# A nanobody on the helical face of an XRE family regulator

How do you grip a protein surface that mixes long, charged side chains with small nonpolar ones? Our site is built around a helix on which arginines and a lysine alternate with alanines and a leucine, with a phenylalanine and an acidic tail nearby. A binder has to cover the greasy parts while leaving the charges either paired or in water.

The target is an XRE family transcriptional regulator from Eubacteriales, possibly just one domain of it, and the binder is a 118-residue nanobody. None of these binders has been made or assayed, so every structure and binding effect here is a prediction.

Target sequence: MAKPLAPDGTKNLAGSRIRALRKARGLSQEELMRDLQLRGFDSERGVIKRMENGTRFVCDTELKIIAEYFGVSYDFLIEGEEEE

Starting nanobody: QVQLVESGGGLVQPGGSLRLSCVASGFTVRSNFMNWFRQAPGKEREFVAGVFAGIDSTYYADSVKGRFTVSRDDAKNTVYLQMNSLKPEDTGVYYCKRVTFNGADELWGQGTQVTVSS

This is the structural model for those sequences.
């Protein structure tokens, strides 16, 4: 079975939030990848770029590591906050 | 129009304190990632501290933990950085930065100079 896409046609819901958190902390994509790998993130090079731009799926085990790393809720990563 | 204006910088002796302010216009600090960065001459800007609206958390670079405190006053639409026990290594231009929750927009202030010297 094919994996479903997000409503905007991308492969994940969390990418823009990951990008925002990374930029807020002043981290490069490589620095974030290294920090996540130390926490058990098992992925190839370039994965942060592809997660952030919506071209790679992000599974629940990965979301857990990311949420714990940044100290944010799963709701923030997946739902985001409404504008206005 | 959106902007950030920092103030409160100055010259201070080692061990001293300063409080920086960042006043936001055109958006609310509560609805954005609000951050402080600093830059010494010839070096890249480095993260100092941040406060995250909607998650009520603060985050600090290791080099400033225990000495600096970031806070915000939603009624004044202002973010503060209280800097205690200042060291010469803290010298630099301090910038306030807004990052939107989708990461699409980054906004920097003009910066305020902090000099820690005898």
């Amino acid at each position: 079975m094919a994996k479903p896409l997000a409503p905007d046609g991308t492969k994940n819901l969390a990418g823009s939030r990951i990008r925002a958190l990374r930029k807020a902390r002043g981290l490069s994509q490589e620095e974030l990848m290294r920090d996540l790998q130390l926490r058990g993130f098992d992925s190839e090079r370039g994965v942060i770029k592809r997660m952030e731009n919506g071209t790679r799926f992000v599974c629940d085990t990965e979301l857990k590591i990311i949420a714990e790393y940044f100290g944010v809720s799963y709701d923030f990563l997946i739902e985001g906050e409404e504008e206005e | 129009q959106v902007q950030l204006v920092e103030s409160g910088g100055g010259l201070v002796q080692p061990g001293g304190s300063l409080r920086l302010s960042c006043v936001a216009s055109g958006f609310t600090v509560r609805s954005n990632f609000m951050n402080w960065f600093r830059q010494a001459p010839g070096k890249e800007r480095e993260f100092v501290a941040g406060v995250f609206a909607g998650i009520d958390s603060t985050y600090y670079a290791d080099s400033v933990k225990g000495r600096f405190t970031v806070s915000r006053d939603d009624a004044k639409n202002t973010v503060y950085l209280q800097m205690n026990s200042l060291k010469p290594e803290d010298t630099g231009v301090y910038y306030c930065k807004r990052v939107t929750f989708n990461g699409a927009d980054e906004l920097w202030g003009q910066g305020t100079q902090v000099t820690v010297s005898s």

Numbering runs sequentially along each chain and follows no antibody scheme.

In the starting model, the binder's Phe33, Asn35 and Val99 cover a patch formed by the target's Ala20, Leu21, Ala24 and Phe76. Its Phe37, Phe47 and Tyr59 sit by target Arg25 and Gly26. The backbone of CDR3 hydrogen-bonds to target Arg17, Arg19 and Lys23, and the binder's Lys97 and Glu106 also engage Lys23.

A script chooses the replacements, all of them in the binder. Each variant is built on the incumbent, the leading design at that moment, and is compared with it.

## The nonpolar patch and its rim

We begin with Phe33Arg + Tyr59Glu, which scores far below the incumbent. The variant cannot be placed reliably on the target. In the incumbent, CDR1's Phe33 lies against target Ala20, Leu21, Ala24 and Phe76, while CDR2's Tyr59 rests on target Arg25. Trading both rings for charges plausibly sacrifices nonpolar contact, though we cannot divide the blame. Both replacements are discarded.

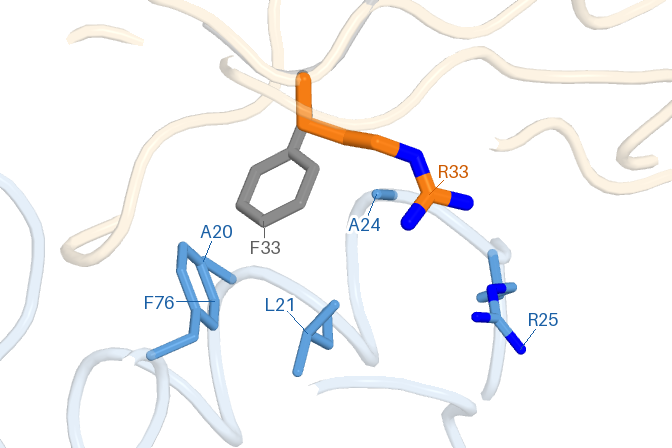
Phe33Arg, with the variant laid onto the earlier pose, showing the old side chain in gray, the new one in orange and target Ala20, Leu21, Ala24, Arg25 and Phe76 in blue. The close-ups each come from a single predicted structure, whose polar contacts are dashed; the text goes by what most predictions agree on, which may be fewer bonds.

With Phe52Tyr + Val99Tyr, the modelled interface deteriorates sharply, and again no dependable binding geometry emerges. Phe52 in CDR2 has no persistent contact to lose, but Val99 in CDR3 nestles against target Ala20, Lys23 and Ala24. A tyrosine may be too large for that spot, although the pair does not isolate it. The incumbent stands.

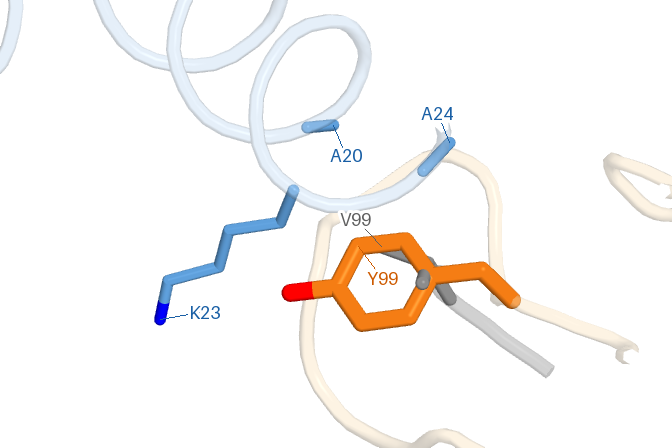
Val99Tyr beside target Ala20, Lys23 and Ala24.

Asn35Trp + Phe101Asp lands far below the incumbent as well. CDR1's Asn35 normally touches target Ala24, and CDR3's Phe101 makes a backbone hydrogen bond to target Arg17, but the variant's position is too uncertain for us to follow either contact. Tryptophan could crowd the helix, or aspartate could sit badly near the target's acidic tail. We keep neither.

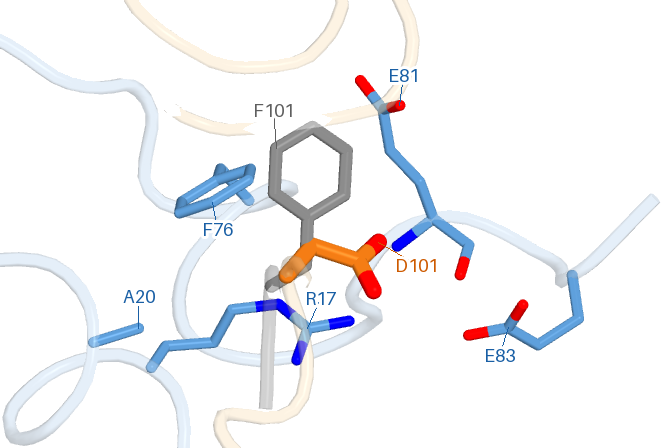
Phe101Asp, with the variant laid onto the earlier pose, near target Arg17, Ala20, Phe76, Glu81 and Glu83.

Next comes Tyr59Phe, and it scores about level with the incumbent. Either ring lies against target Arg25, as aromatic rings often do against arginine. The hydroxyl therefore seems to contribute little. With nothing gained, Tyr59 stays.

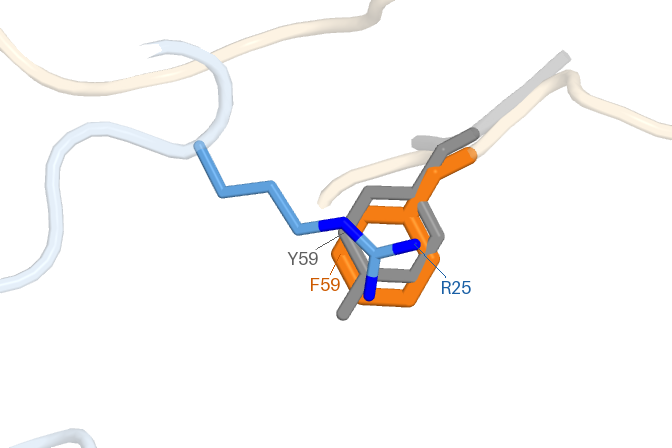
Tyr59Phe next to target Arg25.

Under Phe52Val, the modelled interface improves. The phenylalanine had no lasting contact with the target, yet the smaller valine reaches target Phe76. Meanwhile the binder's Phe101 gives up its backbone hydrogen bond to Arg17 and gains contact with target Gly80. Perhaps a compact, branched side chain lets the two surfaces settle together more comfortably. This variant becomes the incumbent.

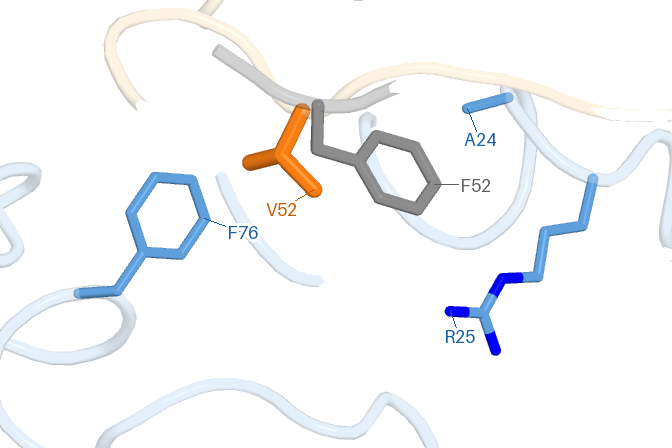
Phe52Val with target Ala24, Arg25 and Phe76.

## CDR3 and CDR2 around the target's Phe76

Val99Asp + Phe101Tyr scores far below the new incumbent and is dropped. We can no longer say where the binder sits. Before the change, Val99 covers target Ala20, Lys23 and Ala24, and Phe101 lies against target Arg17, Phe76 and Gly80. One replacement puts a charge against alanine methyl groups, while the other adds only a hydroxyl.

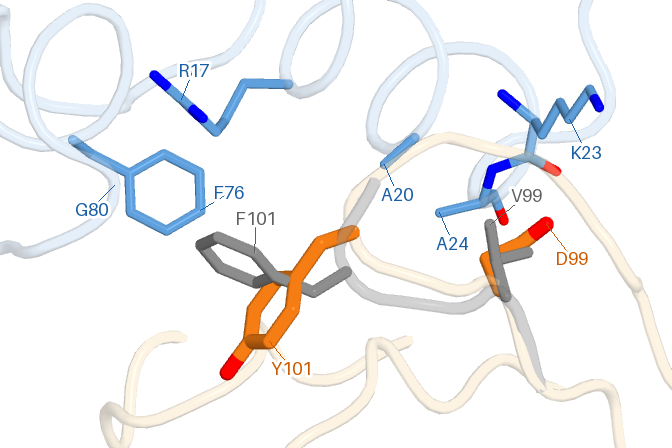
Val99Asp + Phe101Tyr, with the variant laid onto the earlier pose, among target Arg17, Ala20, Lys23, Ala24, Phe76 and Gly80.

Phe101Tyr alone leaves the modelled interface about as good as before. The tyrosine keeps the phenylalanine's contacts, extends to target Glu81 and Glu82, and hydrogen-bonds to the backbone of Glu81. Those additions bring no clear benefit, possibly because a bond to an exposed tail merely replaces one to water, and Phe101 stays. The result does point to Asp99 as the trouble in the previous pair.

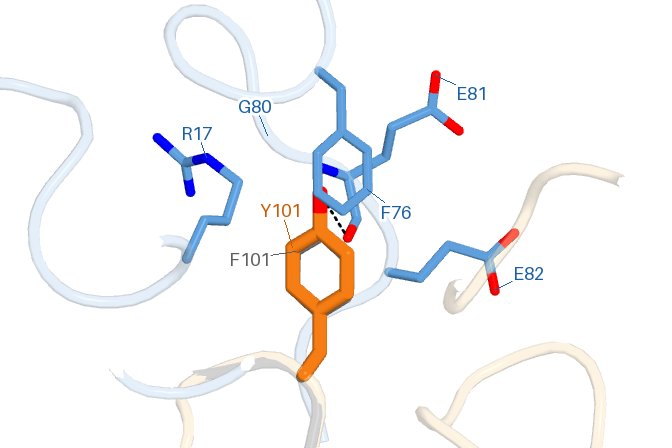
Phe101Tyr with target Arg17, Phe76, Gly80, Glu81 and Glu82.

For Ala53Ile + Glu106Arg, the modelled interface deteriorates severely, leaving no trustworthy arrangement of the two chains. CDR2's Ala53 only grazes target Phe76, whereas CDR3's Glu106 lies against target Lys23 and forms a salt bridge with it. Arginine would set like charges side by side, but the bulkier isoleucine could also be at fault. Neither is carried forward.

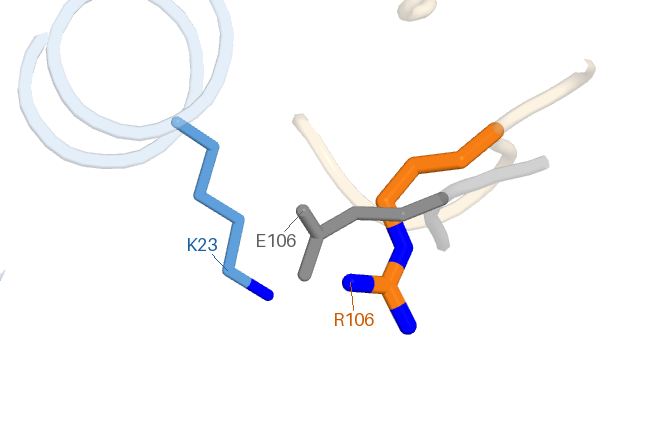
Glu106Arg beside target Lys23.

Ala53Gly removes just a methyl group, and it scores far below the incumbent. The faint contact with target Phe76 disappears, the binder's Phe101 leaves target Gly80, and its Phe33 picks up target Arg17. These shifts hardly account for so large a drop. Alanine may help hold CDR2 in shape, and it remains in place.

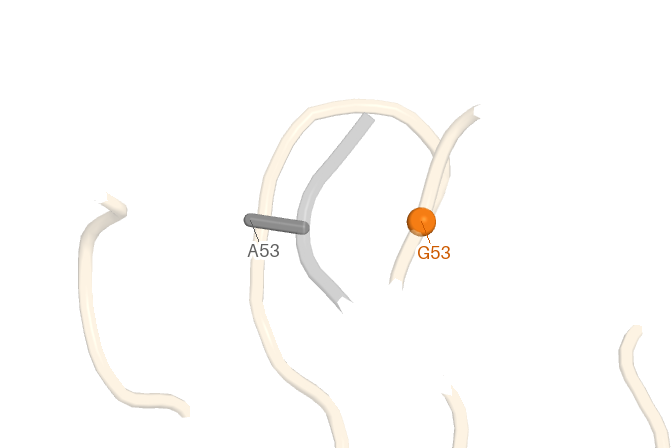
Ala53Gly, with no target residue close enough to be drawn.

## CDR3 along the target's Arg19 and Lys23

Val99Lys brings a steep deterioration in the modelled interface. Where valine fits against target Ala20, Lys23 and Ala24, lysine yields no reliable placement. Variants with an aromatic, an acidic and a basic residue here have now all fared badly, which suggests a tight, nonpolar space. Val99 is retained.

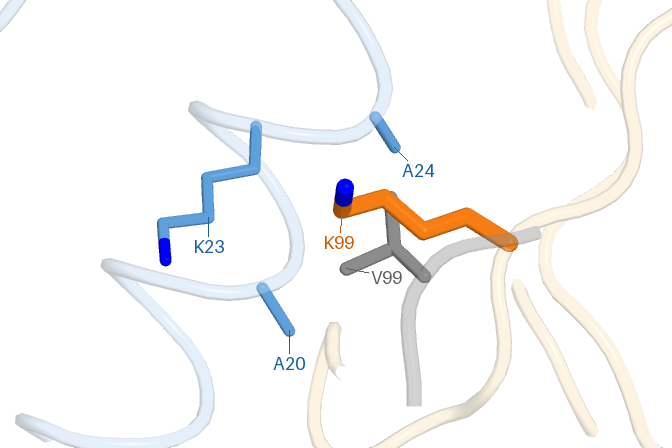
Val99Lys facing target Ala20, Lys23 and Ala24.

Far below the incumbent, too, is Glu106Tyr. The binder's location becomes uncertain once the glutamate paired with target Lys23 is gone. Both this tyrosine and the earlier arginine remove a negative charge and add bulk, so either property could matter. We keep Glu106.

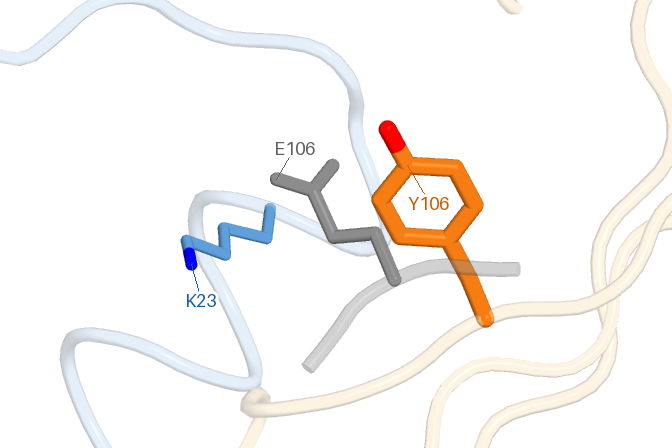
Glu106Tyr next to target Lys23.

Gly103Phe scores below the incumbent, though less drastically. Glycine's backbone hydrogen-bonds to target Arg19 and Lys23, while phenylalanine just brushes Arg19. The binder's Ala104 takes up contact with Arg19 and Ala20 and a backbone bond to Lys23, but Asn102 loses its bond to Arg19 and Glu106 loses its salt bridge. The loop apparently rearranges to accommodate the ring, and glycine stays.

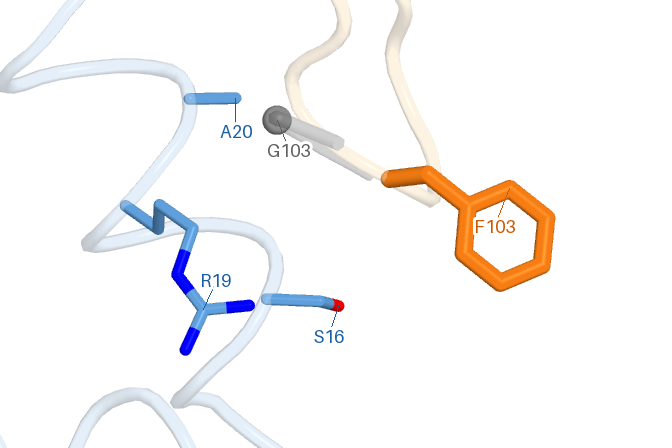
Gly103Phe near target Ser16, Arg19 and Ala20.

Ser57Thr + Ala104Glu scores above the incumbent. In CDR2, threonine skims target Gly71 just as serine does. In CDR3, an alanine that scarcely reaches target Arg19 and Lys23 becomes a glutamate with a salt bridge to Arg19. That charge pair is an appealing explanation, but neither replacement is tried alone. Both enter the new incumbent.

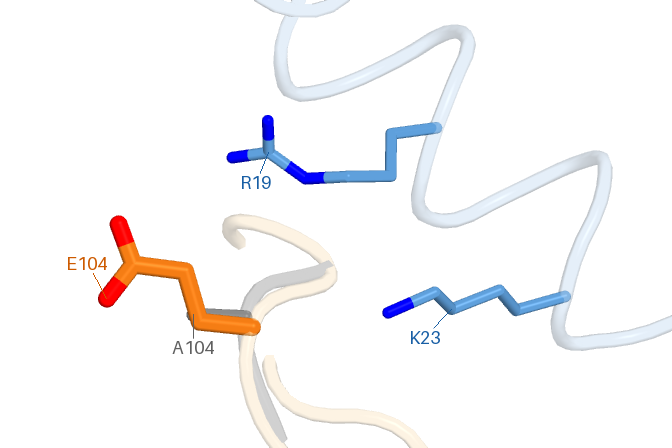
Ala104Glu with target Arg19 and Lys23.

## The CDR2 loop and the base and tip of CDR3

The modelled interface deteriorates badly with Thr57Asn + Lys97Arg, and no credible docking remains. Thr57 has only its glancing contact with target Gly71, but Lys97, at the base of CDR3, hydrogen-bonds to the backbone of target Lys23. Arginine keeps the charge, yet its broad, flat end may not fit where lysine's amine does. Asn57 cannot be cleared, and both are set aside.

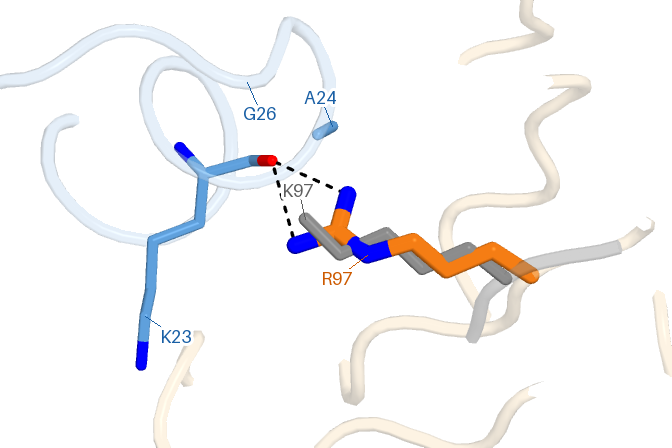
Lys97Arg beside target Lys23, Ala24 and Gly26.

Gly54Asn falls far below the incumbent. This CDR2 glycine lightly touches target Glu81 and Glu83, and asparagine holds no regular contact. The binder's Phe33 and the backbone of Phe101 engage target Arg17, while Phe101 leaves Gly80, much as with Ala53Gly. The lost contacts seem too slight to explain the drop, so loop shape may again be involved. Gly54 stays.

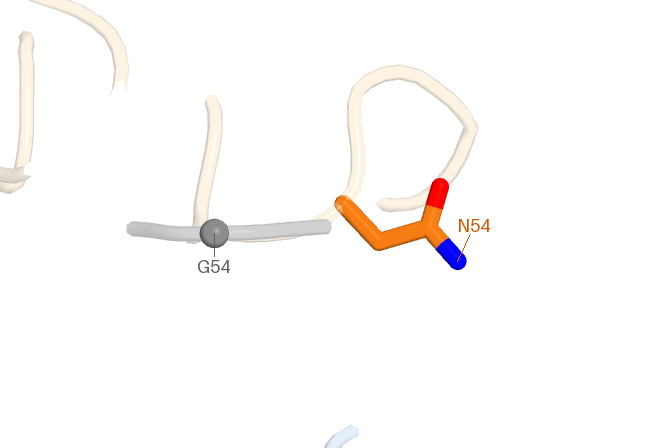
Gly54Asn, with the old binder laid onto the new pose and no target residue close enough to be drawn.

With Ile55Gly + Asp56His + Asn102Glu, the modelled interface improves. Ile55 had marginal contacts with target Phe76, Glu81 and Glu83, and Asp56 had none that persisted; their successors each graze target Glu82. Glu102 keeps the backbone bond to target Arg19 and adds both close contact and a hydrogen bond with target Ser16.

Elsewhere, the binder's Tyr59 reaches target Ala24 and Gly103 gains a backbone bond to Arg19. Phe101 lets go of Arg17 and Phe76, and Glu106 loses its salt bridge. The new bond to Ser16 may help, as may removing an acid near the acidic tail, but the three replacements share the credit and all are adopted.

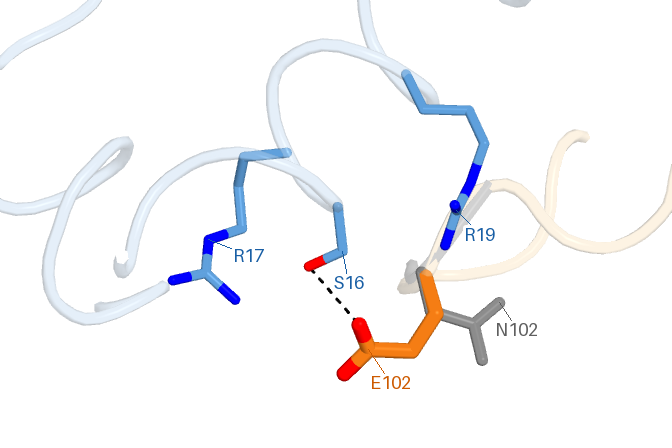
Asn102Glu with target Ser16, Arg17 and Arg19.

## The interface as a whole

The best design overall carries Phe52Val + Ile55Gly + Asp56His + Ser57Thr + Asn102Glu + Ala104Glu. It scores far above the starting nanobody, and its interface is predicted with confidence.

Final nanobody: QVQLVESGGGLVQPGGSLRLSCVASGFTVRSNFMNWFRQAPGKEREFVAGVVAGGHTTYYADSVKGRFTVSRDDAKNTVYLQMNSLKPEDTGVYYCKRVTFEGEDELWGQGTQVTVSS

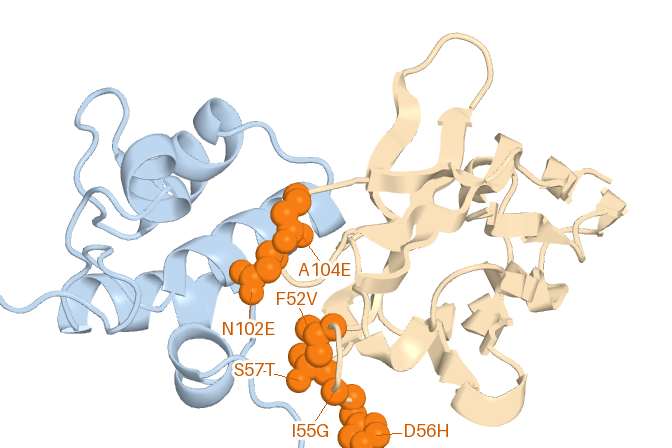
The final complex, with the target in pale blue, the binder in pale orange and the side chains that differ from the start as orange spheres.

So what does this target want? The predictions favor nonpolar cover over its Ala20, Leu21, Ala24 and Phe76, supplied by the binder's Phe33 and compact valines at 52 and 99, with Asn35 alongside. Around target Arg25, they retain Phe37, Phe47 and a ring at 59. Phenylalanine and tyrosine do about equally well there and at binder position 101, by target Gly80.

Along the helix's polar edge, the favored designs keep the binder's Lys97 bonded to the backbone of Lys23, and a glycine at 103 whose backbone meets Arg19 and Lys23. The best carries glutamates at 102, 104 and 106, although the last two show no steady salt bridge in the final model, so charge pairing is probably only part of the story.

The predictions argue against charge, and probably bulk, at binder position 99, against rings at 103 and 106, and against Gly53 or Asn54 in CDR2. Those two CDR2 positions scarcely touch the target, yet a small change at either carries a large predicted cost.